# Matching a nanobody to a mixed polar and greasy surface on an ABM domain

The chemical problem here is a surface with two characters. The target is a bacterial ABM domain-containing protein. One part of the site is a helix rich in charged and polar side chains, including Lys62, Glu63, Gln66 and Glu67. Beside it lie greasier residues: Phe69, Val75, Ala78, Leu90 and Phe93, with Pro88 and Tyr89 on a loop. A binder has to satisfy the charges without wasting the hydrophobic area.

The binder is a nanobody, and both chains are numbered sequentially from their first residue. All structures and all changes in binding described below were computed with a structure prediction model; nothing was measured at the bench.

Target sequence: MSQTHTVMVILESKSGKEDELKEALVRIAECSRQEDSCIEYRLYQDTGTPSQFGLYEKWKSKELHQEQFSKPYIVEFAKQAEALLAKPYLGVFGEEVSCTKGGTV

Starting nanobody: QVQLVESGGGLVQAGGSLRLSCVVSGSISSDDPYGWYRQAPGKQRELVAAIYSGDRTKYVDSVKGRFTISKDNAKKTVYLQMNSLKPEDTADYFCNLVKIRGSFTMVWGQGTQVTVSS

Structure prediction before any mutation:
Amino acid sequence: MSQTHTVMVILESKSGKEDELKEALVRIAECSRQEDSCIEYRLYQDTGTPSQFGLYEKWKSKELHQEQFSKPYIVEFAKQAEALLAKPYLGVFGEEVSCTKGGTV
Amino acid sequence: QVQLVESGGGLVQAGGSLRLSCVVSGSISSDDPYGWYRQAPGKQRELVAAIYSGDRTKYVDSVKGRFTISKDNAKKTVYLQMNSLKPEDTADYFCNLVKIRGSFTMVWGQGTQVTVSS
């Protein structure tokens, strides 16, 4: 069986763009959940800092997650990103280590 | 900064071949996907071919078996070999790079026109 692929992303909107970024990310989450390759796609907004957002994503494989970057809804978001984001997002791309068979306890 | 420069477009008769080149400048990662997109007049830009880590490739159905995407890491160049060209392949062709680690940045070239005459 293929190793699943986990992605965690932190994004920050420009001041005054919180709702626009939220709407754009909601659209991405909705489209992503329809992909057969997507196991889980969760969007969070920080309750104390509304400009900060988190994504938790799980994909059937690393390769299948990479194919998302060619999808029209991601390409469209890329056109908006400079106007919406205060800075480049931070991403973690990997596998779970805390509860895996290979993890150290 | 990463920059992409396409070349190799032109006029060709149906059934002919062209090879597009995309020279990449700047700092890149072997994990970053490259793609060739095309846009015909009045249509949305569409993916034609992509190359991912481990040299995995994907093609839109209409070009499978006719087009081949490849890269030469030493020359920092991405190619699209287009064989058995059809008039419906007429479009502006764009090279694309997605930097997926550390920051999200999509980089596009200026485009190169391919015209296939019947």

In the starting model, the CDR2 residues Tyr52, Ser53, Arg56 and Lys58 faced the polar helix, as did Asp31 of CDR1. CDR3 covered the greasier part, mainly through Val98, Ile100, Phe104 and Met106. Each candidate below changed the best design so far.

## 1. Met106 to Ile

This substitution was in CDR3, and predicted binding was reduced. Met106 had rested against the target's Ile74, Val75 and Ala78. With Ile106 the model did not settle on a reliable placement, so the new contacts can't be read. Both side chains are hydrophobic, so polarity doesn't explain the loss; the branched shape of isoleucine may suit the site less well. Met106 stayed.

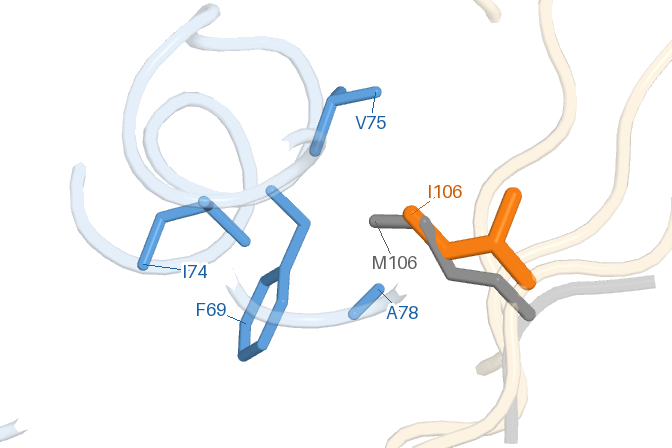
Close-up of Met106 to Ile, with the old side chain in gray, the new one in orange and the target's Phe69, Ile74, Val75 and Ala78 in blue. The close-ups each come from a single predicted structure, whose polar contacts are dashed; some don't hold up in repeat predictions, and the text doesn't count them.

## 2. Phe104 to Arg

Also in CDR3, this candidate came out with reduced predicted binding. Phe104 had sat among the target's Phe69, Ile74, Ala78 and Tyr89. No trustworthy placement emerged for Arg104. The likely reason is that a charged side chain is poorly suited to such a largely hydrophobic setting. Phe104 was kept.

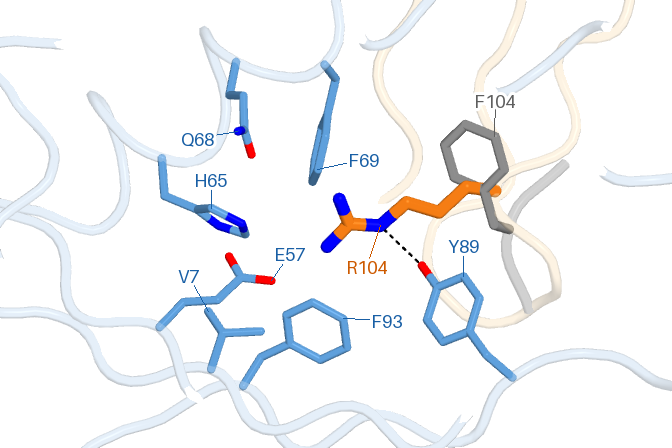
Close-up of Phe104 to Arg, with the target's Val7, Glu57, His65, Gln68, Phe69, Tyr89 and Phe93 drawn.

## 3. Arg101 to Tyr

Predicted binding improved with this CDR3 substitution, so Tyr101 was carried forward. Arg101 had touched only the target's Phe93. Tyr101 kept that contact, added one with Lys62 and formed a hydrogen bond to Gln66. Elsewhere, the binder's Arg56 gained a hydrogen bond to the backbone of Glu63 and Ile100 reached Gln66, while Met106 lost its contact with Ile74. A plausible reading is that tyrosine suits this mixed spot because it is both aromatic and able to hydrogen-bond.

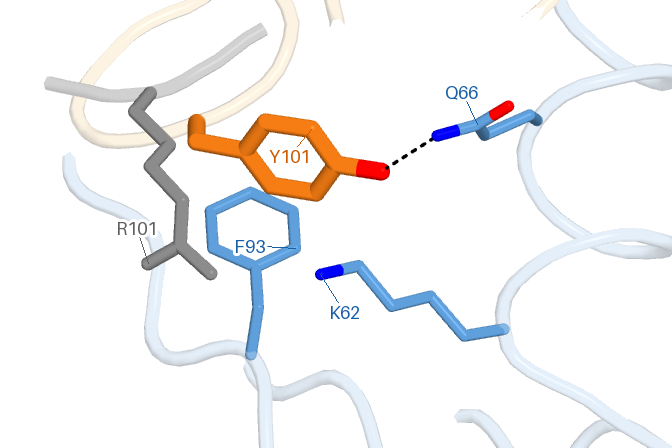
Close-up of Arg101 to Tyr, with the target's Lys62, Gln66 and Phe93 drawn.

## 4. Ser103 to Pro

Here predicted binding was greatly improved, and Pro103 joined the best design so far. Ser103, in CDR3, had made only slight contact with the target's Pro88 and Tyr89. Pro103 lay against Leu90 instead, and the neighboring Phe104 gained a backbone-to-backbone hydrogen bond with Tyr89. Proline is less polar than serine and restricts the backbone, so either property may have helped; the contacts don't separate the two.

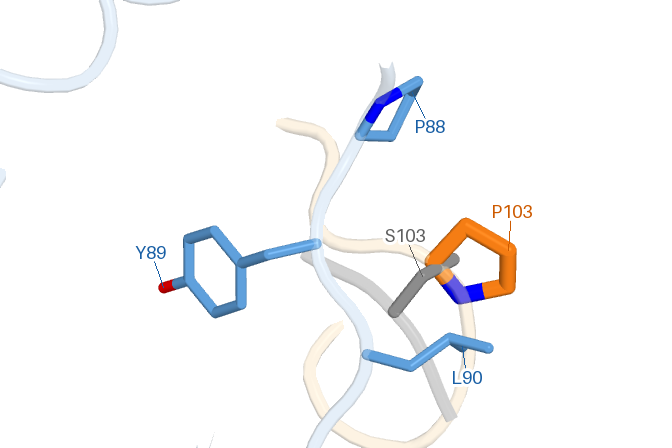
Close-up of Ser103 to Pro, with the target's Pro88, Tyr89 and Leu90 drawn.

## 5. Phe104 to Ala

This return to position 104 left predicted binding greatly reduced. Ala104 kept the backbone hydrogen bond with the target's Tyr89 and some contact with that residue, but lost Phe69 and Ala78. Tyr101 also lost Lys62 and its hydrogen bond to Gln66, and Ile100 lost Gln66. A new contact between the binder's Thr105 and Pro88 did not make up for this. The small alanine probably leaves too much of the hydrophobic surface uncovered. Phe104 remained.

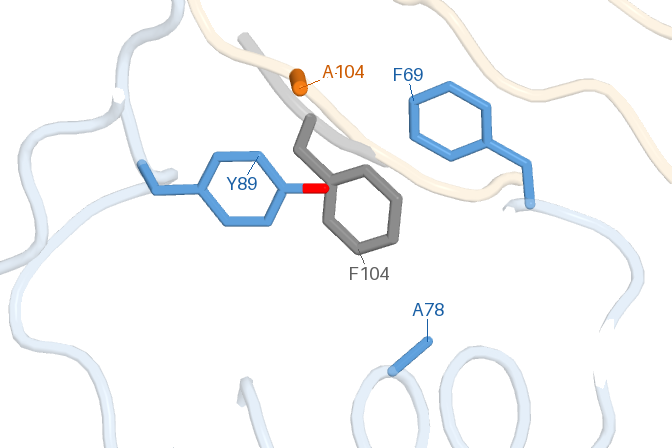
Close-up of Phe104 to Ala, with the target's Phe69, Ala78 and Tyr89 drawn.

## 6. Ile100 to Phe

Predicted binding was greatly reduced by this CDR3 substitution. Ile100 had touched the target's Gln66, Phe69 and Phe93. The model gave no dependable position for Phe100, so there is no new contact pattern to interpret. Since phenylalanine is also hydrophobic, its greater bulk is a possible cause. The design kept Ile100.

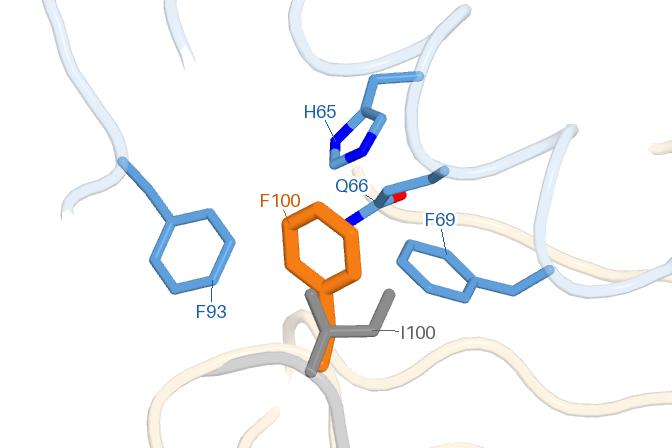
Close-up of Ile100 to Phe, with the target's His65, Gln66, Phe69 and Phe93 drawn.

## 7. Asp31 to Gln

In CDR1, this candidate showed reduced predicted binding despite a longer list of contacts. Asp31 had paired with the target's Lys62 in the starting model, but in the best design so far it only grazed Gln66. Gln31 formed a hydrogen bond to Lys62 and another, through its own backbone, to Gln66; Arg56 also gained contact with Glu67. These contacts don't explain the loss. One possibility is that removing a negative charge near Lys62 costs more than the new bonds return. Asp31 stayed.

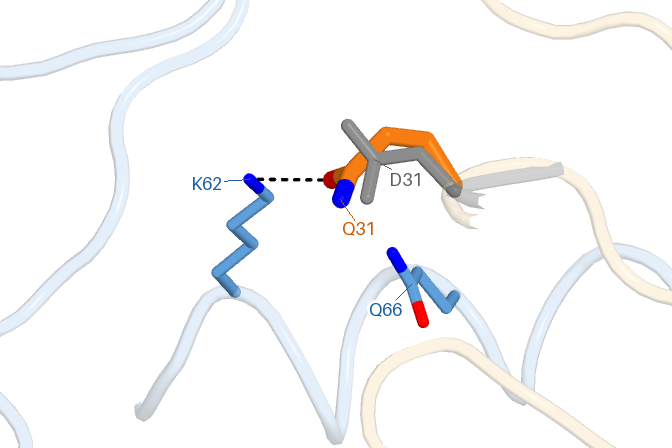
Close-up of Asp31 to Gln, with the target's Lys62 and Gln66 drawn.

## 8. Pro33 to Leu

Predicted binding improved, and Leu33 was carried forward. Pro33, in CDR1, had made no lasting contact with the target, whereas Leu33 lay against Gln66. Ile100 gave up its contacts with Gln66 and Phe93 in the same model, so this was partly an exchange. The larger, flexible hydrophobic side chain of leucine may simply make better use of a position that had been idle.

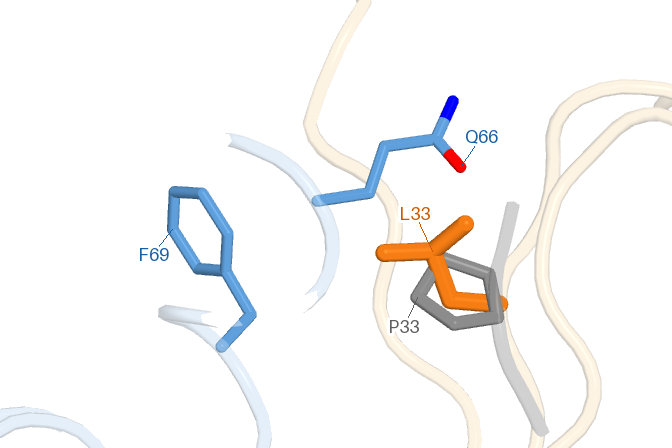
Close-up of Pro33 to Leu, with the target's Gln66 and Phe69 drawn.

## 9. Pro103 to Leu

With this second substitution at position 103, predicted binding was reduced. Leu103 still touched the target's Leu90, as Pro103 had, but Ser53 lost its side-chain hydrogen bond to Gln66. Hydrophobic contact alone therefore doesn't seem to account for proline's advantage. Its more rigid backbone may contribute. Pro103 was retained.

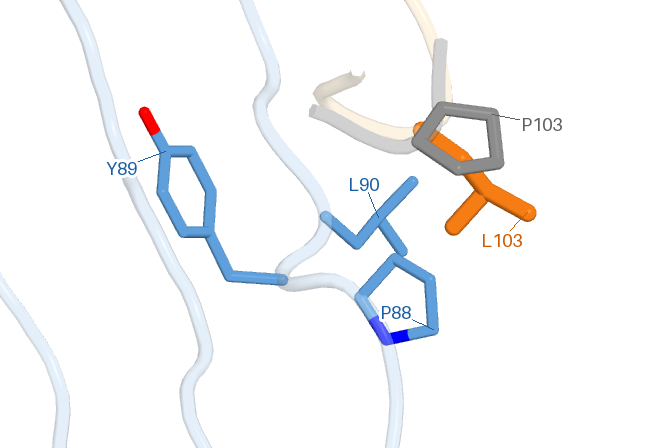
Close-up of Pro103 to Leu, with the target's Pro88, Tyr89 and Leu90 drawn.

## 10. Lys58 to Asp

Reversing the charge at this CDR2 position reduced predicted binding. Lys58 had formed a salt bridge with the target's Glu67. Asp58 placed a second negative charge close to that same glutamate, so repulsion in place of attraction is the natural inference. Lys58 stayed in the best design so far.

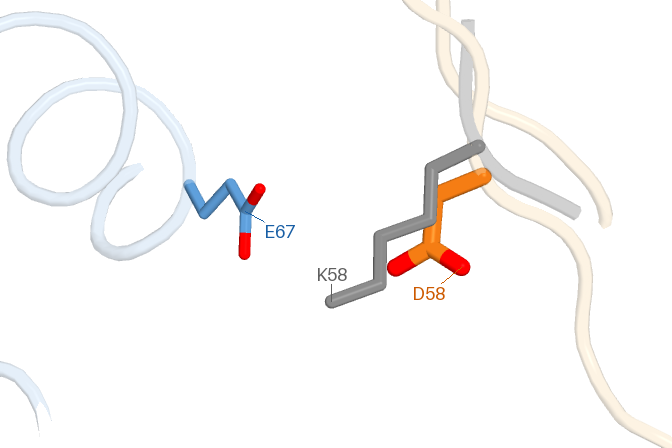
Close-up of Lys58 to Asp, with the target's Glu67 drawn.

## 11. Gly102 to Tyr

This CDR3 candidate also had reduced predicted binding. Gly102 had lightly touched the target's Tyr89 and Leu90; Tyr102 found no stable contact of its own. Around it, Tyr101 lost its hydrogen bond to Gln66, Phe104 lost its backbone bond with Tyr89, and Pro103 moved from Leu90 to Pro88. A bulky side chain here probably disturbs its neighbors. Gly102 was kept.

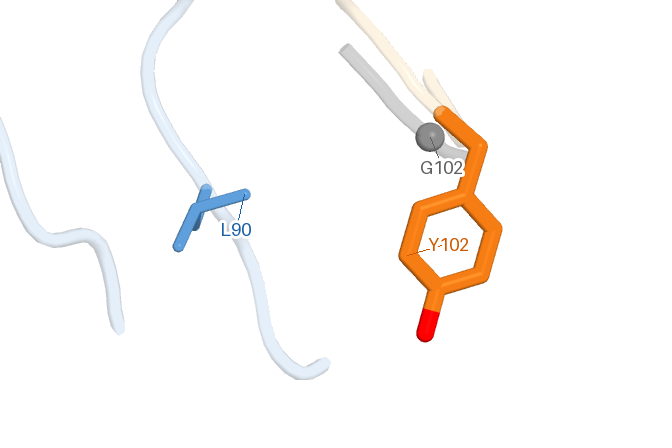
Close-up of Gly102 to Tyr, with the target's Leu90 drawn.

## 12. Gly102 to Ile

Predicted binding was greatly reduced this time. Ile102 made only passing contact with the target's Leu90 and Gly91. Tyr101 lost both Lys62 and its hydrogen bond to Gln66, and Pro103 again exchanged Leu90 for Pro88. Ile100 regained Phe93, without rescuing the design. As with tyrosine, the added size seems to disrupt the loop's other contacts. Gly102 remained.

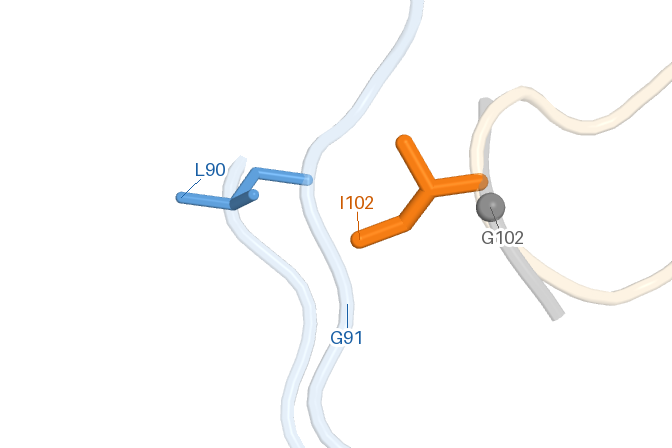
Close-up of Gly102 to Ile, with the target's Leu90 and Gly91 drawn.

## 13. Tyr101 to Lys

Replacing this CDR3 tyrosine reduced predicted binding. Lys101 held on to the target's Phe93 but lost contact with Lys62 and the hydrogen bond to Gln66. New contacts from Leu33 to Phe69 and from Pro103 to Pro88 didn't compensate. Putting a positive charge near the target's own Lys62 is likely unfavorable. Tyr101 was retained.

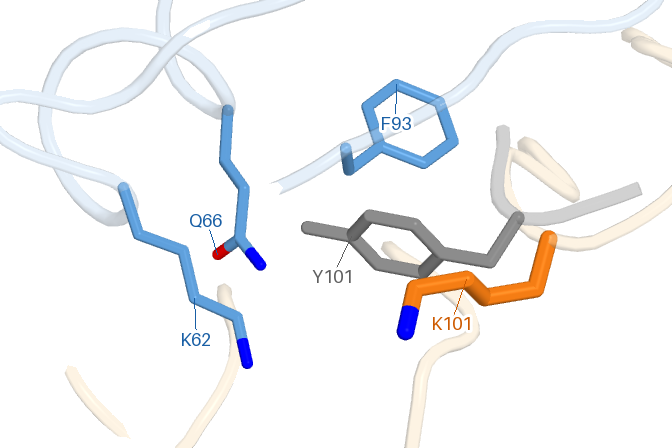
Close-up of Tyr101 to Lys, with the target's Lys62, Gln66 and Phe93 drawn.

## 14. Ile100 to Gly

Predicted binding was greatly reduced, and the nanobody shifted on the target. Ile100 had rested against Phe69, which Gly100 scarcely reached. Tyr101 exchanged its Lys62 and Gln66 interactions for contact with Tyr89, while Pro103 left Leu90 for Ile74. Leu33 gained Phe69, but that was not enough. Glycine has no side chain to fill the space, which probably weakens this anchor. Ile100 stayed.

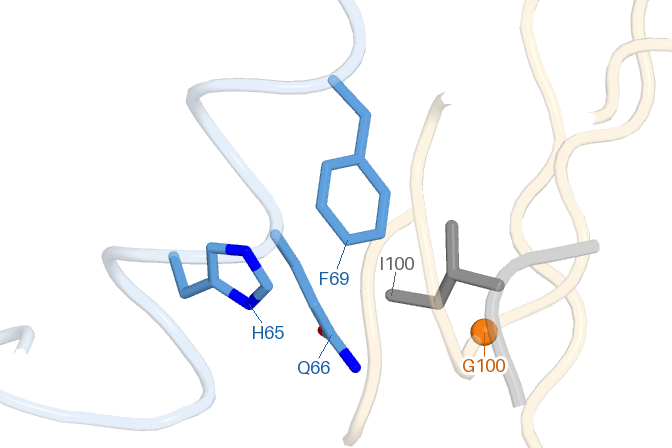
Close-up of Ile100 to Gly, with the target's His65, Gln66 and Phe69 drawn.

## 15. Phe104 to Met

Another substitution at position 104 greatly reduced predicted binding. Met104 kept contact with the target's Phe69 and Tyr89, along with the backbone hydrogen bond to Tyr89, but lost Ala78. That is a small change in contacts for a large drop. The missing aromatic ring may matter, though the contacts alone can't prove it. Phe104 was kept.

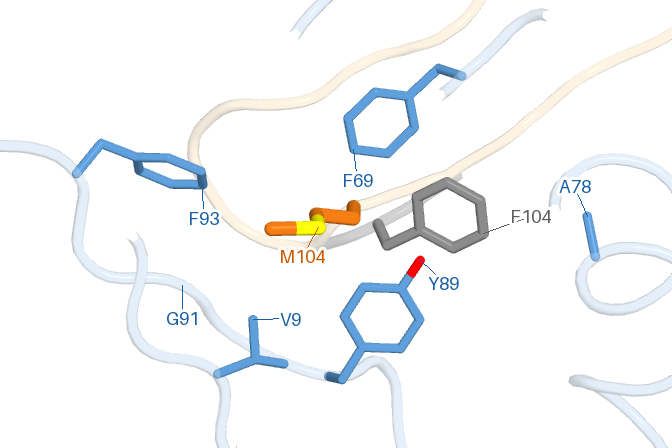
Close-up of Phe104 to Met, with the target's Val9, Phe69, Ala78, Tyr89, Gly91 and Phe93 drawn.

## 16. Ser53 to Thr

Predicted binding was essentially unchanged by this CDR2 substitution. Thr53 preserved both hydrogen bonds to the target's Gln66, one from the backbone and one from the side chain, and added a little contact with the same residue. The shared hydroxyl group probably explains why the two are interchangeable here. With no gain, Ser53 stayed.

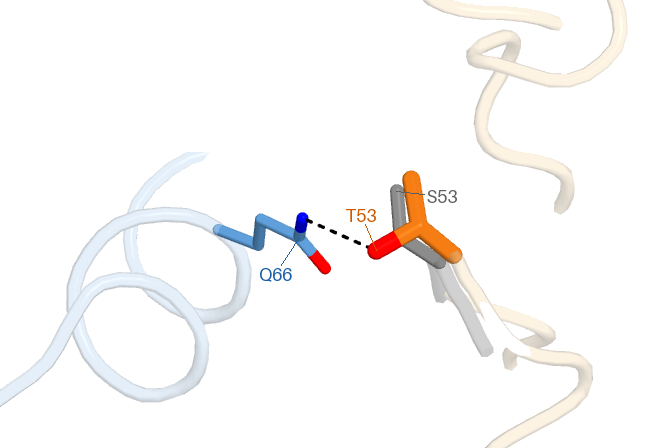
Close-up of Ser53 to Thr, with the target's Gln66 drawn.

## 17. Tyr52 to Gly

Removing this CDR2 side chain greatly reduced predicted binding. Tyr52 had covered the target's Gln66 and Glu67 and formed a hydrogen bond to Ser70; Gly52 only brushed Gln66. Tyr101 lost its bond to Gln66 as well. Asp31 regained its salt bridge with Lys62 and added a backbone hydrogen bond to Gln66, and Leu33 reached Phe69, yet these gains fell short. Losing a large side chain that also hydrogen-bonds is the likely cause. Tyr52 was kept.

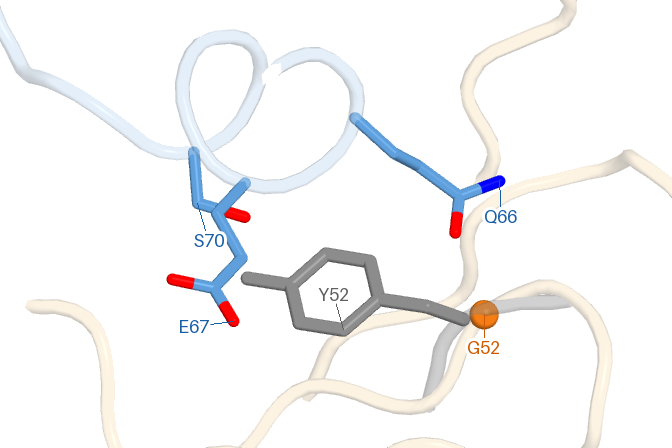
Close-up of Tyr52 to Gly, with the target's Gln66, Glu67 and Ser70 drawn.

## The best design overall

The best design combined Leu33, Tyr101 and Pro103 with the rest of the starting sequence. Its predicted binding was greatly improved over the start, and the model placed it with confidence.

Final nanobody: QVQLVESGGGLVQAGGSLRLSCVVSGSISSDDLYGWYRQAPGKQRELVAAIYSGDRTKYVDSVKGRFTISKDNAKKTVYLQMNSLKPEDTADYFCNLVKIYGPFTMVWGQGTQVTVSS

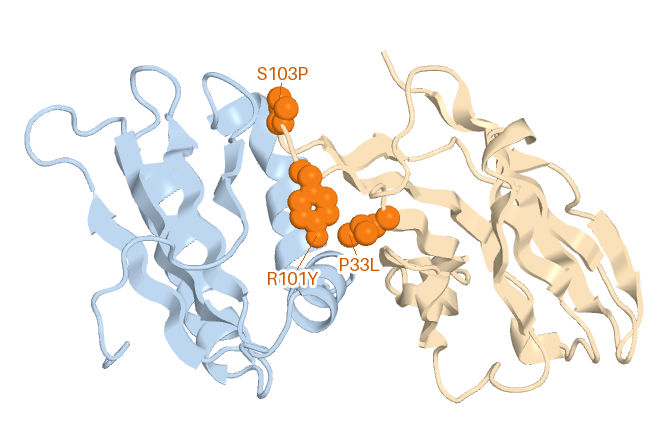
The whole final complex, with the target in pale blue, the binder in pale orange and the side chains that differ from the start as orange spheres.

## What this target wants from a binder

The predictions favor a hydrophobic CDR3 core against the target's Phe69, Ala78 and Tyr89. Position 104 needs phenylalanine: arginine, alanine and methionine all did worse. Position 100 favors isoleucine over both the larger phenylalanine and the empty glycine. Met106 is preferred to isoleucine, for reasons the contacts leave open.

Around that core, position 101 wants a side chain that is aromatic and can hydrogen-bond, since tyrosine beat both arginine and lysine beside Lys62, Gln66 and Phe93. Proline at 103 outperformed serine and leucine near Leu90, and glycine at 102 outperformed tyrosine and isoleucine, so bulk is best avoided there.

Toward the polar helix, the predictions favor a positive charge at 58 to meet Glu67, a large hydrogen-bonding side chain such as tyrosine at 52, and a small hydroxyl residue, serine or threonine, at 53. Leucine at 33 is preferred to proline. Aspartate at 31 is preferred to glutamine, although that lesson is less certain because the contacts pointed the other way.

The patterns to avoid are a charge in the Phe104 pocket, a negative charge facing Glu67, and glycine where a side chain anchors the interface. A longer list of contacts is no guarantee of better predicted binding.